Client: One residue stands out on this target: a strand phenylalanine, the only aromatic side chain in the site. The target is 6,7-dimethyl-8-ribityllumazine synthase from Legionella, an enzyme of riboflavin synthesis, and the binder is a 63-residue minibinder with three helices.
Target sequence: MQNTALTTEDTSRVSSFSVAIIVGVFNREITQALQEGTITQLKNRGICEEDIMILEVPGAVEIPLVAQRLAASGKAEVIIALGSVIRGDTSHYDLVCNIASQGCLQVSLNYSLPVIFGLLTTENEEQAWDRLGGKYGHKGIELANAAIQMHQLLSQPPCKV
Starting binder: GKYDFTDEEYELIRAFKEEYGFSDEEYEFMLKQLAISKKKIEVDKEELVKNIYIVAYFWKMMQ

Co-folded model of the target and the binder:
């Protein structure tokens, strides 16, 4: 019997649950496309529009603070963090990416709540657009599917634990 | 070991590594992040399992 690995590929419909999207609006054209693809996939999978909450922040470094406040509120079952960091657009690319990723992961662990990390970190804008419906598909689809998978997985114990 | 886990906790994390095929790089990242979390809050076995899934999916999204 084939081992089922952790995956972001699933198109089945699910029962709706509360999802919060925190979107950094730095590089707004890119982050809006990322947000739209994410929301479209969530709806395609059965998440009701009224269960999706959207919060905008200036950029990626502000995401962890808002994620922590939202997690503490108990109003979301899953958080999806969206943003775009392009190496040429910031003098501290590595610092921004590290702050956002480490902060979001620690919020997720501290509150036992999935925070799906959807920060596009690329060398240039063309690479970002390649992940938004270009040659590499749409990242928002992967993020929405991961949100659903994490919600499902955290409701079951593993077989061998 | 390198991190402050009991033998039982290490065995649990290693079992997930084998079951899901985590690379050595992913396994090391997971150990580090789980150890940081353990220092901040009390973690029982059920919570450790949940945290393993959280880190594994987070890693996948960063790739």
What surrounds that phenylalanine, and how far can the answers be trusted?

Consultant: It is Phe117 of the target. Near it lie a target helix carrying Ser101, Cys104, Leu105 and Leu109, a second helix with Leu153 and Leu154, and a loop running from Pro157 to Val161. The binder's helix 3 crosses the middle of this surface, helix 2 lies along the Leu105 to Asn110 stretch, and helix 1 reaches the loop. The structures are computed, and so is every verdict on binding, which rests on how a structure prediction model scored the interface; nothing here is measured.

Client: Start on helix 2 of the binder. What's the verdict on Q33E?

Consultant: Neutral. Predicted binding is about unchanged, so the template stays as it was. Gln33 rests against the target's Leu105 and hydrogen-bonds to its Gln106, and Glu33 does both as well. The two side chains are close in size, which probably explains why the added negative charge costs little.

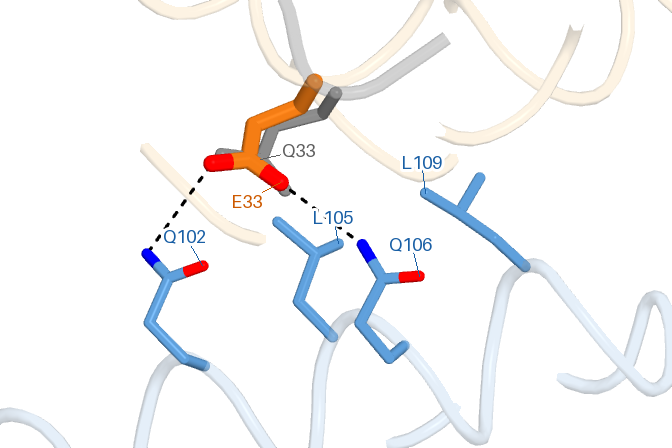
Q33E beside the target's Gln102, Leu105, Gln106 and Leu109, with the old side chain gray, the new one orange and the target's residues blue. Dashes in these pictures mark polar contacts in a single prediction; the discussion ignores those that don't recur across predictions.

Client: Is binding lost with Q33R and K50N together, the second on helix 3?

Consultant: Yes, predicted binding declines by a large margin, and the template is kept. Gln33 has its contacts with Leu105 and Gln106, while the binder's Lys50 lies along the target's Leu154. With both edits the model settles on no reliable placement, so there are no new contacts to read. Arg33 is longer and positively charged, and Asn50 is shorter than lysine; either could be responsible.

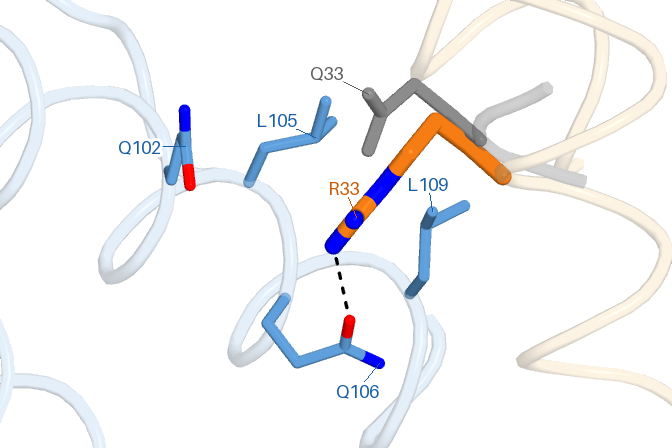
Q33R beside the target's Gln102, Leu105, Gln106 and Leu109.

Client: Is the Y20W, F29V mutant predicted to bind the target more strongly? That pairs helix 1 with helix 2.

Consultant: No, it appears to bind more weakly, and neither edit is carried forward. Tyr20 sits against the target's Ala5 and Leu6, and Phe29 against its Leu105. Neither Trp20 nor Val29 holds a lasting contact with the target. Valine is much smaller than phenylalanine, which may leave Leu105 less covered, but the pair can't be separated.

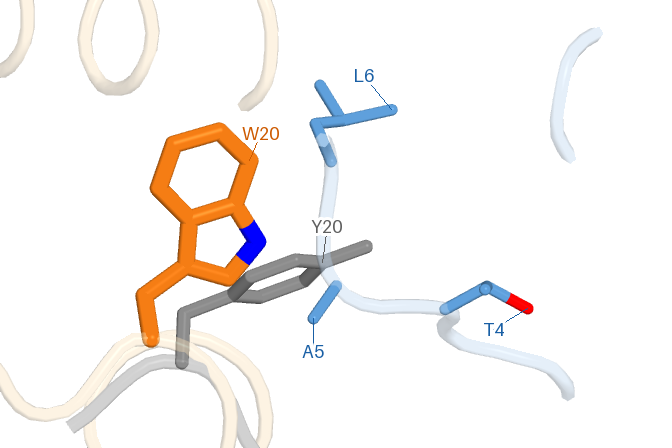
Y20W near the target's Thr4, Ala5 and Leu6, with the old binder laid onto the new pose.

Client: What's the verdict on Y20W with V55L, a helix 3 edit?

Consultant: Unfavourable, with much weaker predicted binding; the template stands. Tyr20 has the same Ala5 and Leu6 contacts, and Val55 lies against the target's Leu109. The mutant gets no dependable pose. Both replacements are larger than the originals, so crowding is a possible cause, though the contacts can't confirm it.

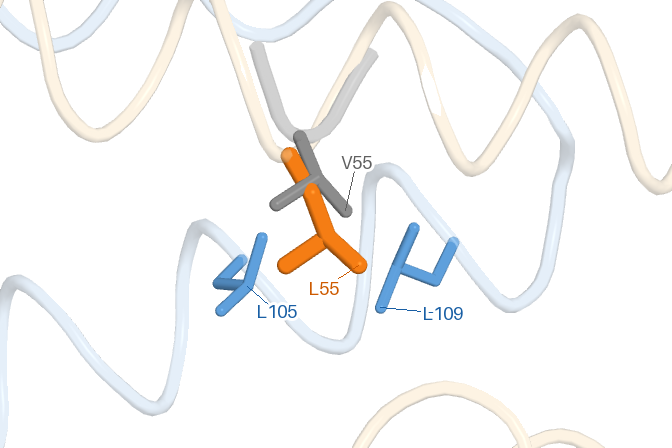
V55L beside the target's Leu105 and Leu109.

Client: Is binding lost with S37F and K40Y, both on helix 2?

Consultant: Yes, binding is expected to drop heavily, and the template is unchanged. Ser37 touches the target's Leu109; Phe37 still does, and reaches Asn110 too. Lys40 hydrogen-bonds to the target's Gln106, but Tyr40 finds no stable partner. Gln33 also loses its hydrogen bond to Gln106. Swapping a charged side chain for a bulky aromatic one may suit this polar stretch poorly, though Phe37 could share the blame.

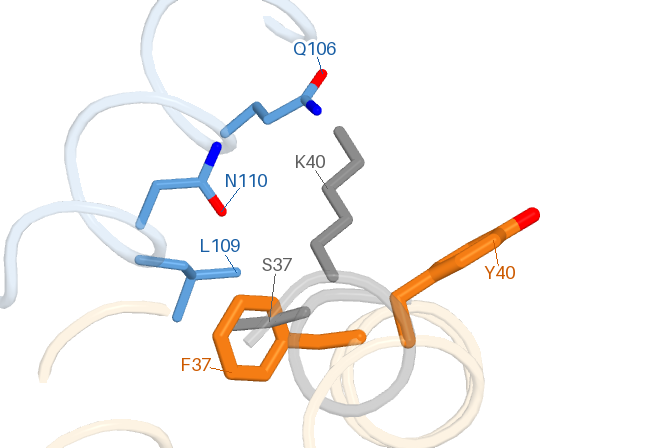
S37F and K40Y near the target's Gln106, Leu109 and Asn110.

Client: Is the F58W mutant predicted to bind the target more strongly? It faces Phe117, from helix 3.

Consultant: Yes, it appears to bind more strongly, and Trp58 joins the template. Phe58 lies among the target's Ser101, Cys104, Leu105 and Phe117, and Trp58 meets the same four. The likely gain is a larger aromatic surface in that pocket. The pose also shifts: the binder's Ser37 and Asn51 each gain a hydrogen bond to the backbone of Leu109, while Tyr20 leaves Leu6, Phe29 leaves Leu105 and Gln33 gives up its bond to Gln106.

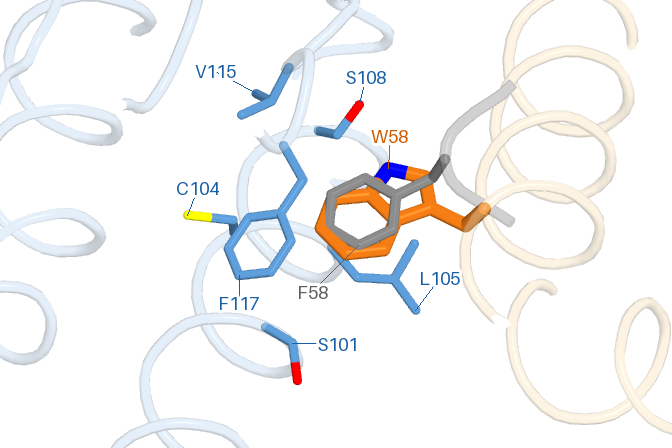
F58W among the target's Ser101, Cys104, Leu105, Ser108, Val115 and Phe117.

Client: With Trp58 in place, what's the verdict on I54L plus A56F, both on helix 3?

Consultant: Unfavourable, with far weaker predicted binding, so neither is kept. Ile54 touches the target's Ser108, Leu109, Ser112, Leu113 and Leu154. Leu54 keeps most of these, losing Ser108 and adding Pro114. Residue 56 meets the target's Met1 before and after. Tyr57 of the binder loses its hydrogen bond to the backbone of Phe117, which may contribute, but the contacts don't account for so large a fall.

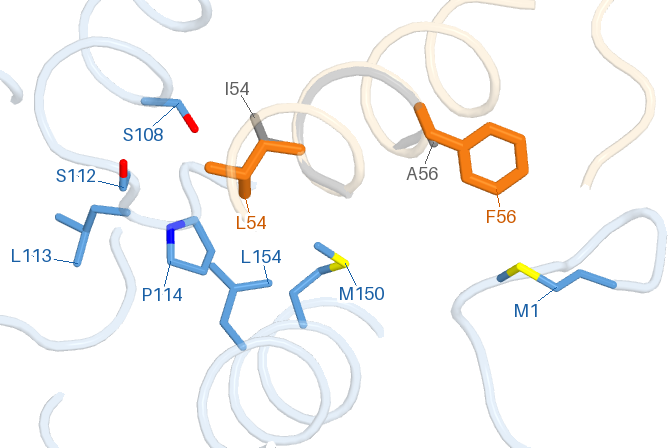
I54L and A56F near the target's Met1, Ser108, Ser112, Leu113, Pro114, Met150 and Leu154.

Client: Is binding lost with Y53L and I54E, neighbours on helix 3?

Consultant: Yes, a large loss is predicted, and the template holds. Tyr53 lies against the target's Met1, Leu153 and Pro158, and Ile54 occupies its mostly greasy pocket around Leu109 and Leu154. The edited pair yields no trustworthy pose. A negative charge at 54 probably sits badly among those leucines, though losing the tyrosine ring may matter as well.

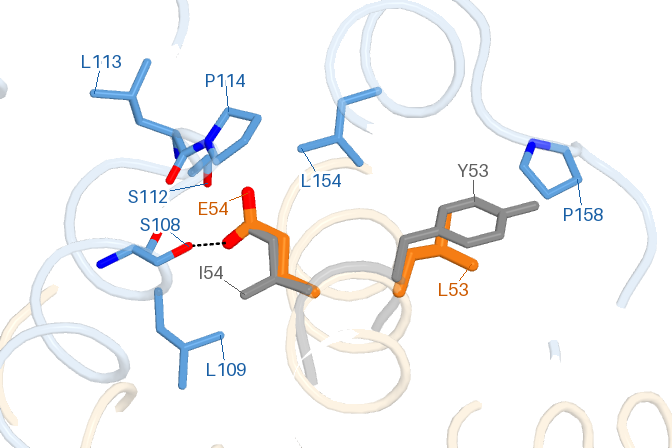
Y53L and I54E near the target's Ser108, Leu109, Ser112, Leu113, Pro114, Leu154 and Pro158.

Client: Back on helix 2, is the Q33N mutant predicted to bind the target more strongly?

Consultant: No, it appears comparable, and the template keeps Gln33. In the shifted pose Gln33 touches only the target's Leu105. Asn33 makes faint contact with Gln102, Leu105 and Leu109. Both are neutral amides, and with so little contact either way, a flat result is unsurprising.

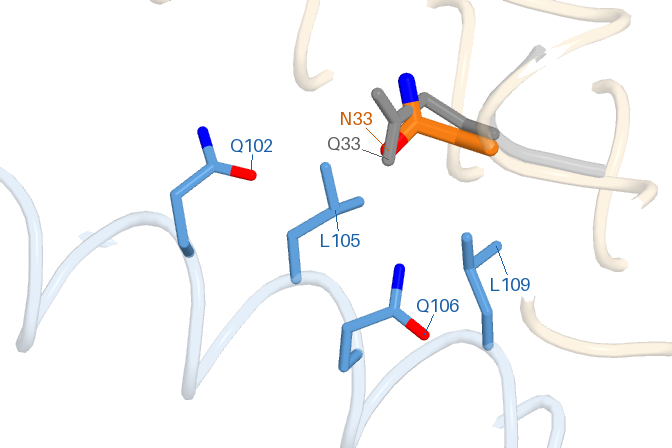
Q33N beside the target's Gln102, Leu105, Gln106 and Leu109.

Client: What's the verdict on S37M with E47T, one on helix 2 and one on helix 3?

Consultant: Favourable: predicted binding improves, and both edits enter the template. Ser37 rests on the target's Leu109 and hydrogen-bonds to its backbone; Met37 gives up that bond but keeps the contact. Glu47 lies against the target's Ser112, which Thr47 only grazes. Methionine's longer nonpolar side chain probably suits Leu109, but the pair doesn't show which edit helps.

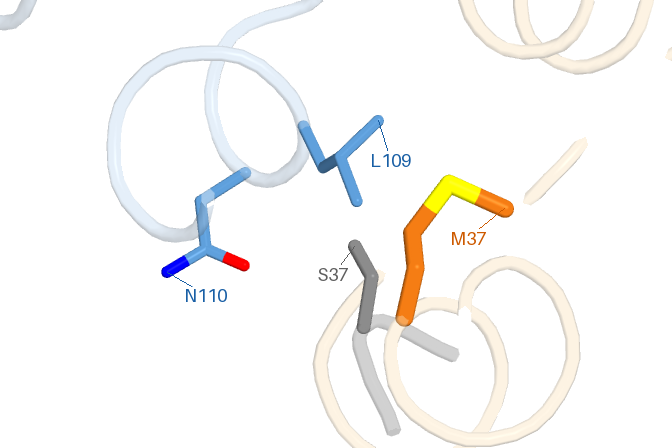
S37M beside the target's Leu109 and Asn110.

Client: Is binding lost with Q33N and K40N, now on that template?

Consultant: No, it's gained, by the model's reckoning, and both asparagines are carried forward. Gln33 has only light contact with the target's Leu105 and Leu109, whereas Asn33 settles on Leu105. Lys40 skims Gln106 and Asn110, whereas Asn40 sits against Asn110 and hydrogen-bonds to it. Pairing two small polar side chains at 40 is a plausible reason. Q33N alone was neutral on the earlier template, which hints at K40N or the combination without proving either. Elsewhere, the binder's Glu19 now reaches Lys160, and Tyr53 hydrogen-bonds to the backbone of Pro158.

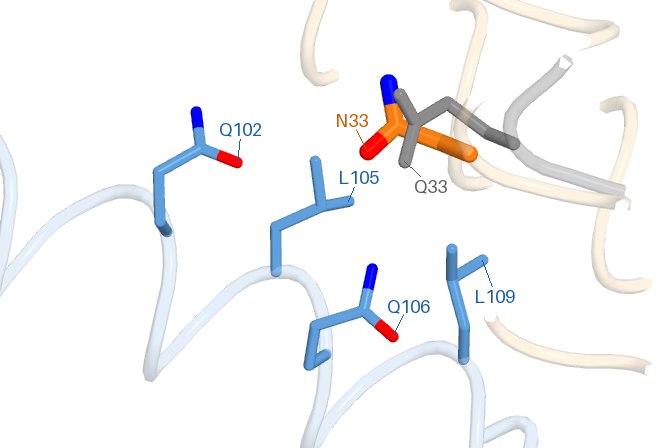
Q33N beside the target's Gln102, Leu105, Gln106 and Leu109.

Client: Is the I54K, Y57H mutant predicted to bind the target more strongly? Both edits are on helix 3.

Consultant: No, it appears to bind far more weakly, and the template is unchanged. Ile54 contacts the target's Ser108, Leu109, Ser112 and Leu154. Tyr57 lies against its Ile116 and Met150 and hydrogen-bonds to the backbone of Phe117. The mutant has no pose worth reading. Putting a positive charge among leucines is a likely problem, but Y57H may add to it.

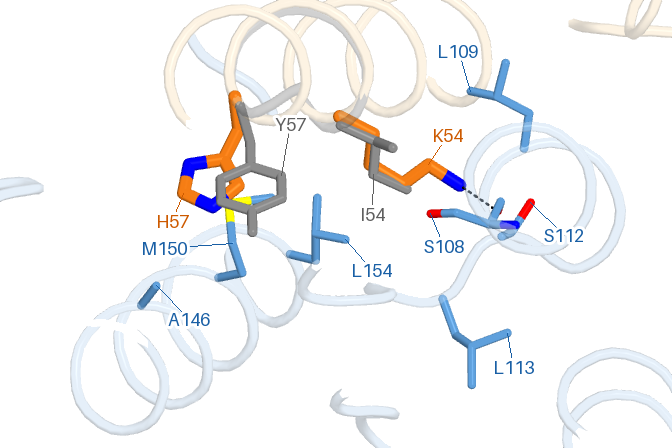
I54K and Y57H near the target's Ser108, Leu109, Ser112, Leu113, Ala146, Met150 and Leu154.

Client: What's the verdict on A15K with N40Y, on helices 1 and 2?

Consultant: Unfavourable, with much weaker binding predicted; Ala15 and Asn40 stay. Residue 15 meets the target's Val161 either way. Tyr40 loses Asn40's contact and hydrogen bond with Asn110 and finds nothing lasting instead. The binder's Glu19 also loses its salt bridge with the target's Lys160. Lys15 brings another positive charge to that end of the interface, which may disturb the salt bridge, but the two edits can't be untangled.

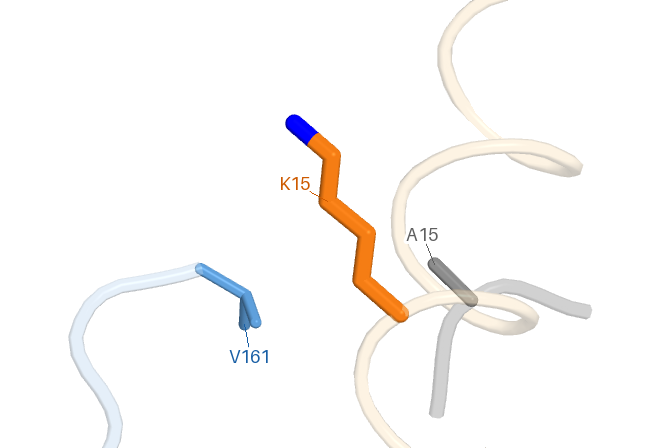
A15K beside the target's Val161.

Client: Is binding lost with F16Y and V55L, on helices 1 and 3?

Consultant: Yes, binding is predicted to decline, and neither edit is adopted. Tyr16 keeps Phe16's contact with the target's Cys159 and adds a hydrogen bond to its backbone; Leu55 stays against Leu109 as Val55 does. The losses are nearby: the binder's Val49 leaves Pro157 and Cys159, and Tyr53 drops its bond to the backbone of Pro158. Extra bulk may have nudged the helices, but which edit matters is unclear.

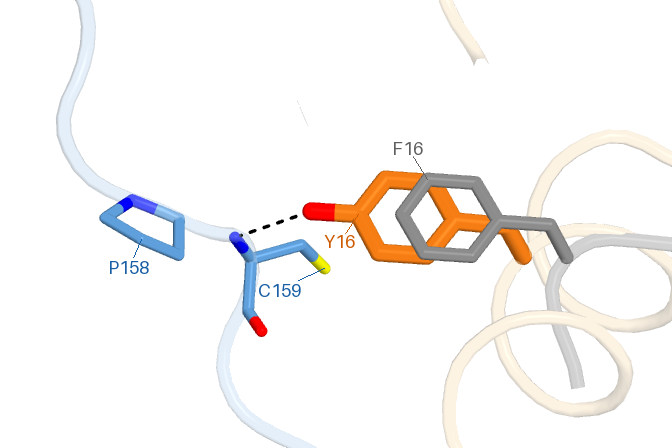
F16Y beside the target's Pro158 and Cys159.

Client: Is the N51D mutant, on helix 3, predicted to bind the target more strongly?

Consultant: No, it appears to bind far more weakly, so Asn51 remains. Asn51 lies against the target's Leu109, hydrogen-bonds to that residue's backbone, and hydrogen-bonds to Ser112 too. Asp51 leaves the model without a credible pose. The shapes are similar, so the likely culprit is the change from a neutral amide to a negative charge.

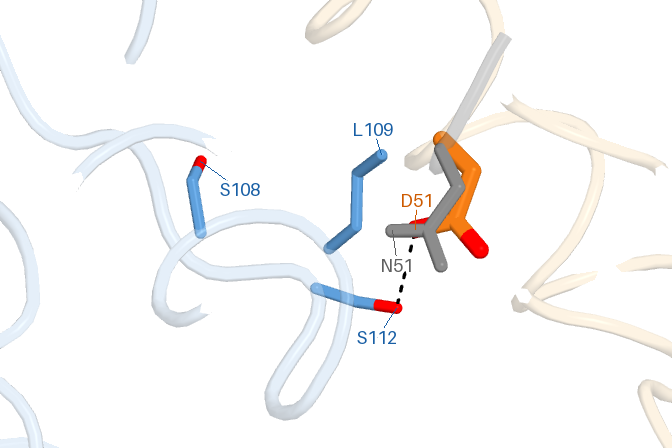
N51D beside the target's Ser108, Leu109 and Ser112.

Client: What's the verdict on T47V, also on helix 3?

Consultant: Neutral. Predicted binding is about unchanged, and Thr47 stays. Both side chains graze the target's Ser112 and are similar in size, so there is little to separate them. Asn51 gains contact with Ser112, with no visible benefit.

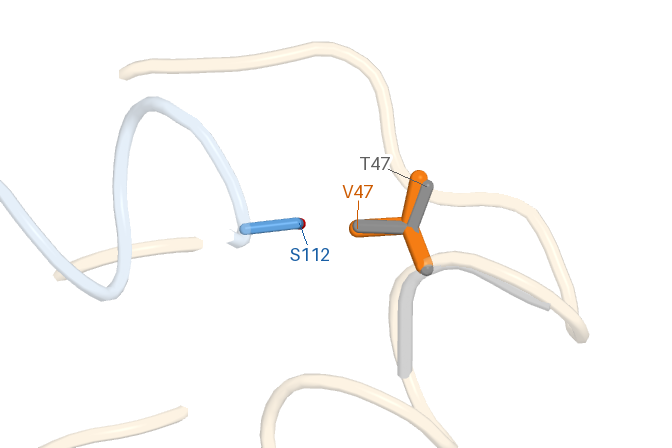
T47V beside the target's Ser112.

Client: Which design comes out best overall?

Consultant: The template carrying Q33N, S37M, K40N, E47T and F58W. It is predicted to bind far better than the starting design, with a confident modelled interface.
Final binder: GKYDFTDEEYELIRAFKEEYGFSDEEYEFMLKNLAIMKKNIEVDKETLVKNIYIVAYWWKMMQ

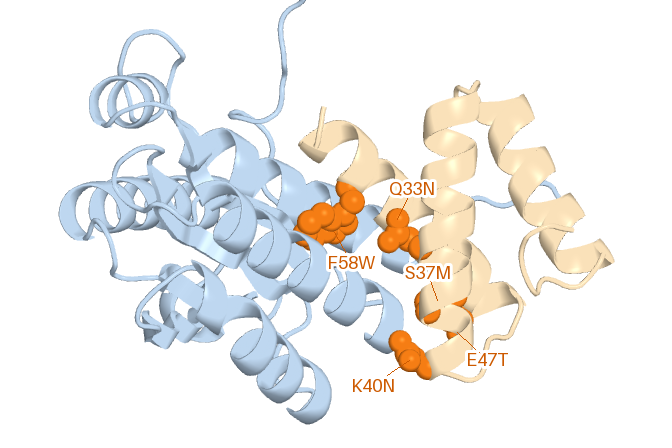
The whole final complex, with the target pale blue, the binder pale orange and the side chains that differ from the start as orange spheres.

Client: So what does this target want from a binder?

Consultant: The predictions favor a large aromatic side chain at 58, against Phe117, Cys104 and Leu105; tryptophan over phenylalanine is a clean, single-edit result. They also favor a neutral amide at 51, where aspartate alone is very costly. At 54, keep isoleucine among Leu109, Leu154 and the serines: leucine, glutamate and lysine all came with large losses, though always beside a second edit.

On helix 2, methionine at 37 suits Leu109 and asparagine at 40 suits Asn110, both with the caution that they arrived in pairs. Avoid tyrosine at 40, which twice lost its footing in poor pairs. Position 33 is forgiving of glutamine, glutamate and asparagine, while arginine was seen only in a failing pair. Position 47 accepts threonine or valine equally.

Tryptophan at 20 and leucine at 55 each appear in two losing pairs, so the original tyrosine and valine are the safer choices. For the loop from Pro157 to Val161, the final model uses Ala15 and Phe16 for nonpolar contact, Glu19 to pair with Lys160, and Tyr53 against the prolines. Adding positive charge or bulk there is a risk, not a proven fault.